# Reshaping a minibinder against a Flavobacterium thioredoxin family protein

The target is a thioredoxin family protein from Flavobacterium.

Target sequence: MKKLLLLIILTVSTAAPGQEYRISFDTLTEKMQQEPRHILIKIETVWCSICKMQDKQIESDEELKDLLSSKVYFITFDAETTETITFANNSYRFIPNAKGKGSHELATALGCTDNAYPMWILLSEGYEIKGTFKGFVKSDALKEILQKL

Starting minibinder: KKSRLRLTKEEEQKLLQHVERTLSNNIDDGGIVRIIVRIIRRIIRRLRRRGVSRRTIVITVDHILFFILIIFDDDNDDDFLYYFYLSFFRRR

This is the structural model for those sequences.
Amino acid sequence: MKKLLLLIILTVSTAAPGQEYRISFDTLTEKMQQEPRHILIKIETVWCSICKMQDKQIESDEELKDLLSSKVYFITFDAETTETITFANNSYRFIPNAKGKGSHELATALGCTDNAYPMWILLSEGYEIKGTFKGFVKSDALKEILQKL
Amino acid sequence: KKSRLRLTKEEEQKLLQHVERTLSNNIDDGGIVRIIVRIIRRIIRRLRRRGVSRRTIVITVDHILFFILIIFDDDNDDDFLYYFYLSFFRRR
């Protein structure tokens, strides 16, 4: 009992916080120059509950997080962000509409035009779109795609 | 002005395609998917008739889809309680 309890405490105390498997657009260009990979983008919004469900599923699957950090450069991005984003040597801005809400040029450029979140974009090492998918993706399906890269 | 804030018929069709795709990819029974899509279509049309904004309809559909996916997720009772709390108690 006491020795088992100590082992549990030691394993908990050596557990690191969740590994960061995402990168930012700001660091992508340098990383692609150093080590080209496929790029996986998940487009989301703040109000998207299905996107949050997706995030929780990823966080609970260590194998999936390892694949996301090793097989691709994984980026999540808010389709309603007002920040300017540099991607593939292009600058993309938020475009306001008449009511001060609007759309982000990068989301539009990646084909995100119908409020279907999350939206997944897989790009090649050459920044060419290889595939898109809309909606929640089960971890097993996502791992199969990542393992074949 | 106000018409820009409303869901168009074309936008409704795209939203329903998203609903059907999400459900079909996550629920094995195609009969159940068809029933749920029909119910969601009726909800969207009722909201449009009441003058509910596009944004509110889209968010409502997202939350409905979230609850449906939780219900049909046999393996995740703990996640159901977490997502239920996030969707229901954090709504405002």

All the structures and binding outcomes described here come from computation, and none has been measured.

## The binder's tail and helix 1

The first step is R91E, with the starting design as the reference. The binder carrying it shows essentially no change in predicted affinity. Position 91 lies in the binder's tail loop, where neither arginine nor glutamate keeps a steady contact with the target, which probably explains why reversing the charge matters so little. Elsewhere, the binder's R21 loses its contact with the target's K134. The reference stays.

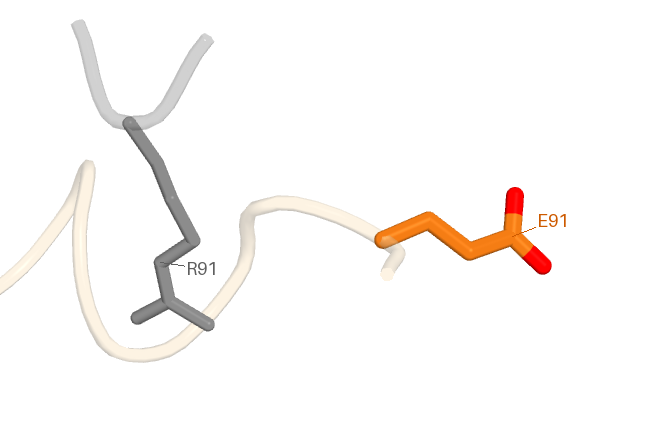
R91E, with the old binder laid onto the new pose and no target residue close enough to draw; in the close-ups, old side chains are gray, new ones orange and target residues blue. The close-ups each come from a single predicted structure, whose polar contacts are dashed; some don't hold up in repeat predictions, and the text doesn't count them.

Next, N25Y, N26F and L69I together are predicted to be about equivalent to the reference. In helix 1, Y25 leaves the target's F133 for F136, V137 and K138, and hydrogen-bonds to the backbone of K138. F26 gives up the asparagine's hydrogen bond to the target's F136 backbone and rests against M53 and F136. In helix 3, I69 meets the target's M53 just as leucine did. The new contacts may simply offset the old ones, and none of these changes is kept.

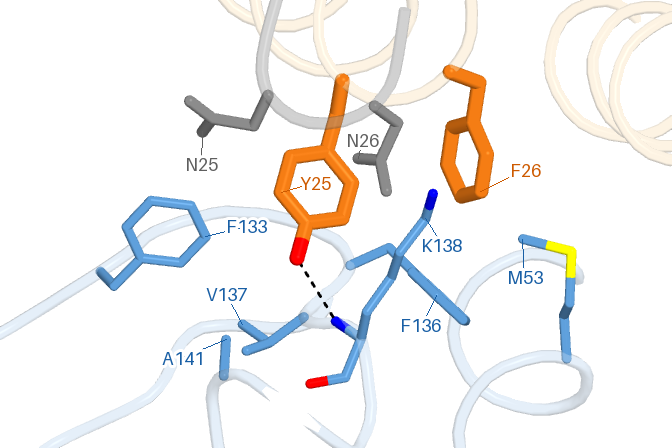
N25Y and N26F beside the target's M53, F133, F136, V137 and K138.

## Helix 3 and the N-terminal loop

With D62R and L69A, predicted binding strength is far lower than for the reference. The variant cannot be placed reliably on the target, so only the old contacts offer clues. The binder's D62 sits against the target's W47, C48 and S49 and hydrogen-bonds to the backbone of S49 and I50. These last two lie at the start of a helix, where exposed backbone NH groups generally welcome a carboxylate. Arginine is long, positive and ill-suited to that role, while alanine at 69 would struggle to reach the target's M53. Either change could be responsible, and both are dropped.

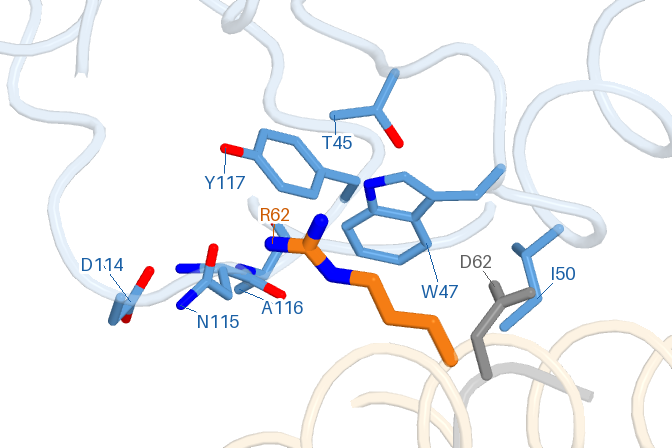
D62R, with the variant laid onto the earlier design's pose, near the target's W47, I50, N115 and Y117.

The following step pairs L5V with S87V, and the computed verdict is a gain. In the N-terminal loop, L5 lay against the target's K99, which the shorter valine only grazes. In helix 4, S87 had no steady partner, and V87 just brushes the target's S49. Such faint contacts do not explain the improvement, and neither change is tested alone. Both enter the new reference.

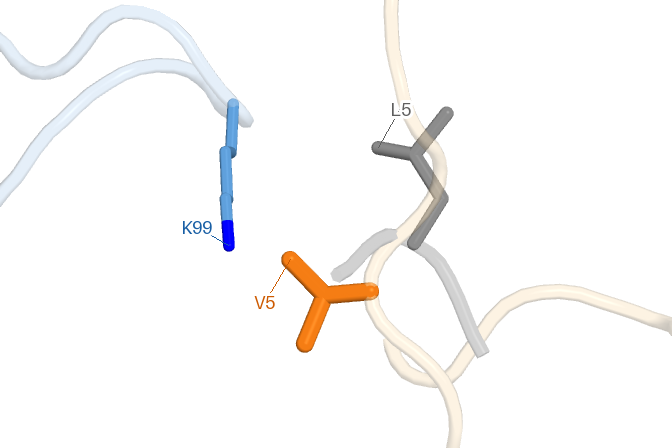
L5V next to the target's K99.

Compared with this reference, the binder carrying L69E and Y83L shows a large loss of predicted affinity. No dependable pose emerges. In the starting design, both L69 and the helix 4 residue Y83 lean on the target's M53, and Y83 also meets K56. Glutamate would put a charge against a greasy methionine, and leucine lacks tyrosine's broad ring. The first seems the harsher mismatch, but the step cannot separate them. Both are discarded.

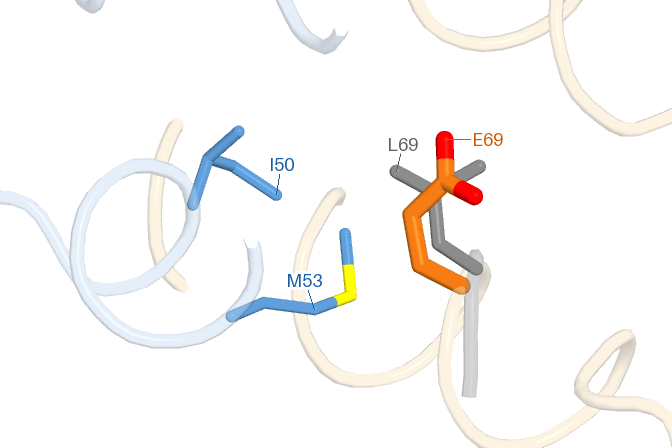
L69E near the target's I50 and M53.

## Position 18 and the contacts of helices 3 and 4

H18F, set against the reference, is predicted to bind much more strongly. The histidine in helix 1 touched the target's A116, whereas phenylalanine spans A116, K134 and G135. Alanine and glycine leave room for a flat ring to approach the backbone, and the aliphatic part of a lysine can flank it. A larger, less polar ring probably covers this surface better. This is a single change, so the credit is its own, and F18 joins the reference.

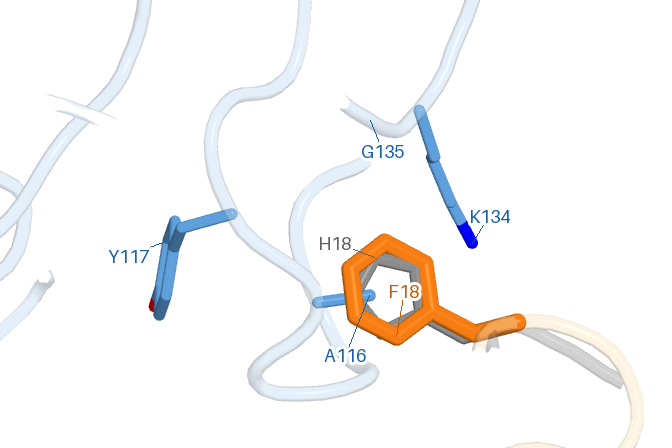
H18F among the target's A116, Y117, K134 and G135.

Modelled binding strength for the V58K and Y83D variant falls far below that of the reference. In helix 3, V58 nestles against the target's W47 and N115. Lysine keeps N115 and adds a hydrogen bond to the D114 backbone, but loses the tryptophan. At 83, tyrosine lay along the target's K56, and the short aspartate hardly reaches it despite the opposite charge. The polar replacements seem not to repay the lost packing, and neither is kept.

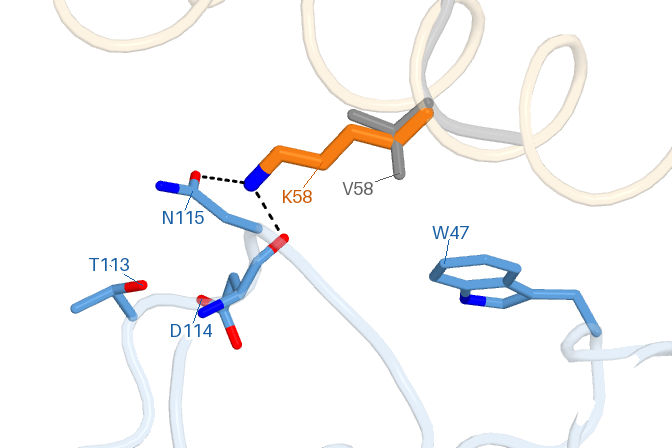
V58K with the target's W47, T113, D114 and N115.

Pairing V58K with F66M instead gives a predicted loss. K58 again trades the target's W47 for the D114 backbone. Further along helix 3, F66 touched the target's S49 and M53, while methionine here holds only S49. The loss is smaller than in the previous step, which suggests that Y83D did harm there. V58K is common to both and is therefore suspect, although not isolated. The reference is unchanged.

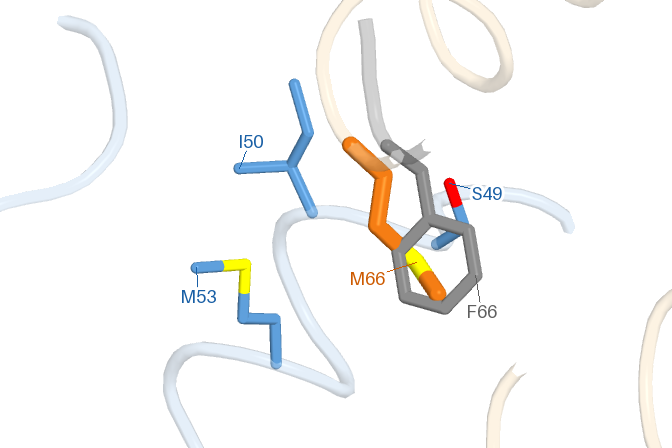
F66M beside the target's S49, I50 and M53.

Relative to the reference, the binder carrying F18I shows a steep drop in computed affinity. Isoleucine still reaches the target's A116 and K134 and picks up D114, but it loses G135. Hydrophobicity alone is evidently not enough. Histidine also missed G135, so the results for all three residues fit the idea that this site needs a broad, flat, nonpolar ring. F18 stays.

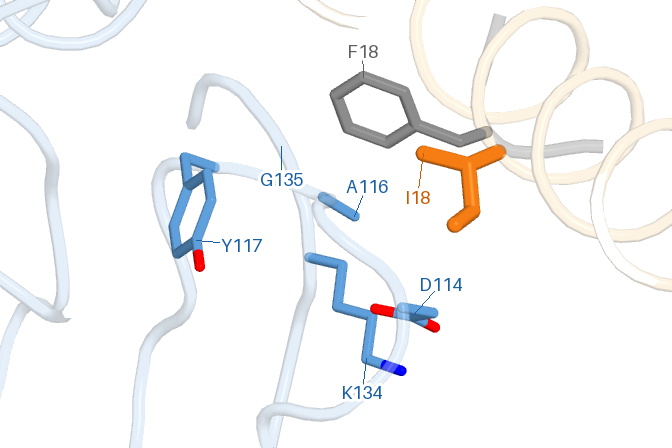
F18I near the target's D114, A116, K134 and G135.

L16V with Y83I comes out roughly equivalent to the reference in the prediction. Position 16 in helix 1 has no lasting target contact with either residue. I83 lets go of the target's K56 and only skims M53. The tyrosine ring therefore seems dispensable, at least in this pairing, and any harm from Y83D may have come more from its charge or shortness than from the missing ring. Neither change is adopted.

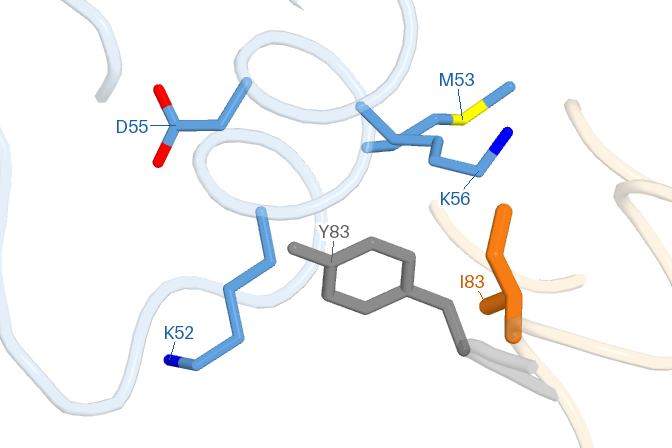
Y83I near the target's K52, M53, D55 and K56.

## Around the target's W47, I50 and M53

For S3Q, N26Y and L65M together, expected binding strength is lower than for the reference. Q3, like serine, has only a glancing contact with the target's K99. N26 sat lightly against the target's F136 and K138, while Y26 presses on M53 and F136. M65 in helix 3 meets the target's I50, as leucine did. Elsewhere, the binder's N25 gains hydrogen bonds to the target's F136 and K138, and V5 slips off K99. The contacts reveal no clear cause, and all three changes are dropped.

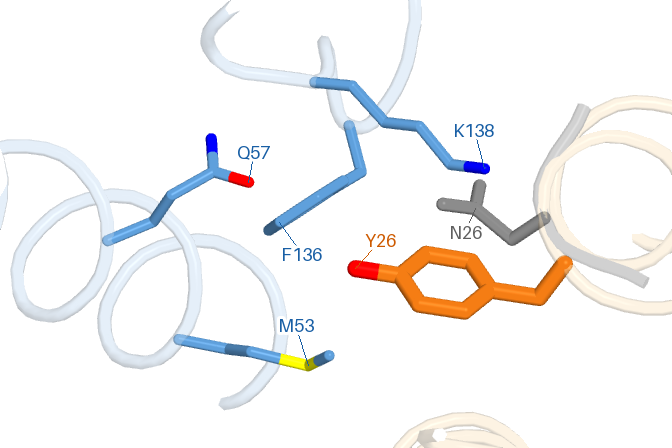
N26Y with the target's M53, Q57, F136 and K138.

The next step combines T22K, V58R and Y83F, and the modelled verdict is a large loss. The variant has no trustworthy placement. In the reference, T22 in helix 1 grazes the target's G135, V58 rests on W47 and N115, and Y83 rests on K56. A lysine at 22 might crowd the surface used by F18, and arginine again puts a long, charged side chain at 58. Removing the tyrosine hydroxyl looks milder, since isoleucine was tolerated there. These remain inferences, and the reference stands.

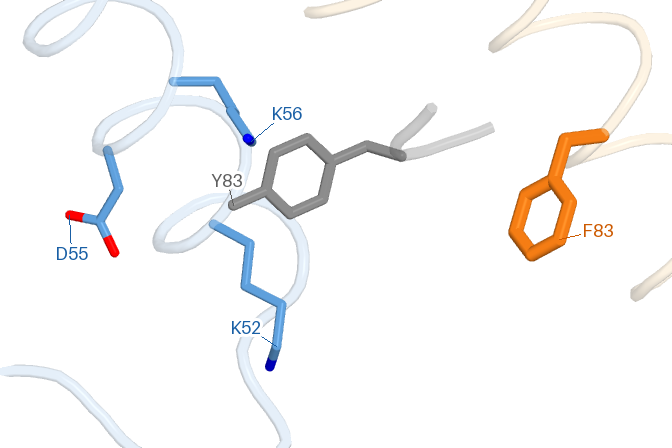
Y83F, with the variant laid onto the earlier design's pose, near the target's K52, D55 and K56.

Against the reference, the binder carrying R55K, I59E and D62Q, all in helix 3, shows a large loss of predicted affinity. R55 formed a salt bridge with the target's E80, although it also lay close to the like-charged K101. K55 loses that bridge and scarcely meets K101. E59 still touches the target's W47, but sets a carboxylate where isoleucine offered a nonpolar surface.

Q62 keeps the hydrogen bonds to the target's S49 and I50 backbone and adds one to the Y117 backbone. However, it lacks aspartate's charge and its further hydrogen bond to S49. Each change could weaken an otherwise similar set of contacts, so the blame cannot be divided. None is kept.

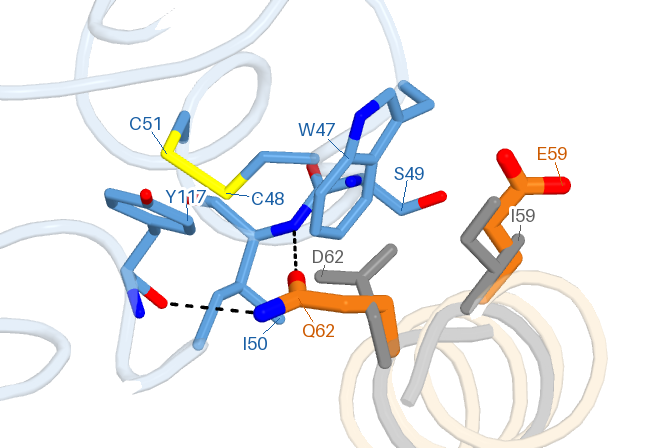
D62Q and I59E around the target's W47, C48, S49, I50 and Y117.

## Position 66 and the edges of the interface

F66M with L86E is predicted to be about equivalent to the reference. This time methionine retains both of phenylalanine's partners on the target, S49 and M53. Position 86 in helix 4 makes no steady contact as either leucine or glutamate. A flexible nonpolar side chain thus seems adequate at 66, which points further toward V58K as the problem in their earlier pairing. The reference stays.

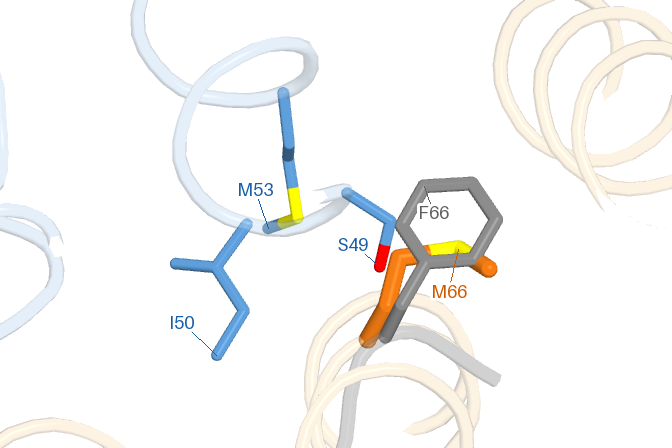
F66M against the target's S49, I50 and M53.

With S3D, G30R and F66M, predicted binding strength is higher than for the reference. S3 only brushed the target's K99, whereas D3 settles on G100 and hydrogen-bonds to the K101 backbone. The binder's neighboring R4 gains a backbone-to-backbone hydrogen bond with K99. Position 30 in helix 2 stays clear of the target, and M66 keeps its contacts with S49 and M53. Elsewhere, the binder's L86 now meets the target's K52, and the like-charge encounter between its R55 and the target's K101 eases.

An aspartate plausibly suits this lysine-rich target loop, and F66M showed no benefit in earlier combinations. Even so, no variant isolates S3D or G30R. All three changes are carried forward.

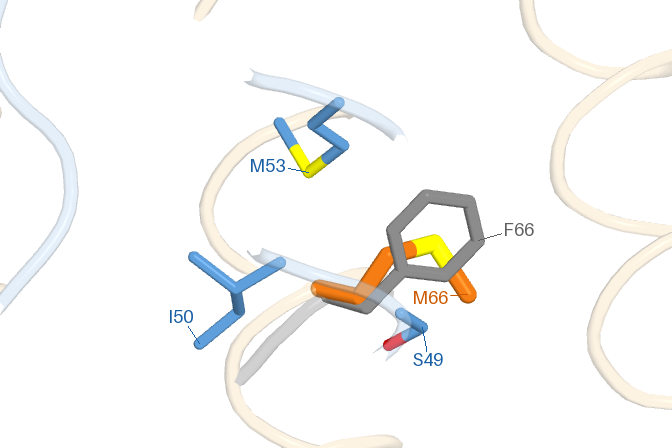
F66M in the variant with S3D and G30R, beside the target's S49, I50 and M53.

## What the target asks of a binder

The best design overall carries S3D, L5V, H18F, G30R, F66M and S87V. It is predicted to bind far more strongly than the starting design, with a confidently modelled interface.

Final sequence: KKDRVRLTKEEEQKLLQFVERTLSNNIDDRGIVRIIVRIIRRIIRRLRRRGVSRRTIVITVDHILMFILIIFDDDNDDDFLYYFYLVFFRRR

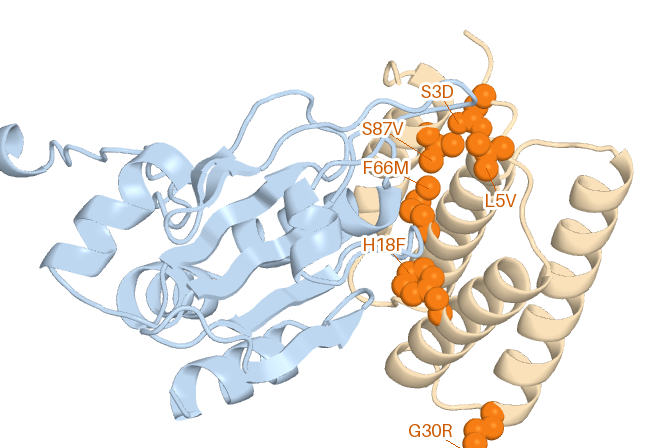
The whole final complex, with the target pale blue, the binder pale orange and the side chains that differ from the start shown as orange spheres.

The predictions most clearly favor phenylalanine at binder position 18, lying across the target's A116, K134 and G135. Both histidine and isoleucine fare much worse there.

The evidence for helix 3 comes from combined changes and is less direct. It favors aspartate at 62 against the target's S49 and I50 backbone, arginine at 55 for E80, and compact nonpolar residues at 58 and 59 against W47. Nonpolar side chains at 65, 66 and 69 cover the target's I50 and M53, with phenylalanine or methionine acceptable at 66 and leucine or isoleucine at 69.

At the edges, the best model has D3, R4 and V5 along the target's K99 to K101 loop, and helix 4 against K52, M53 and K56, including a salt bridge from the binder's D79 to K56. Position 83 appears to accept tyrosine or isoleucine, and positions 16 and 91 show little preference in the changes tried.

The predictions argue against charged residues at 58, 59 and 69, aspartate at 83, and replacing the aspartate at 62. They also caution against trading nonpolar packing for an extra hydrogen bond.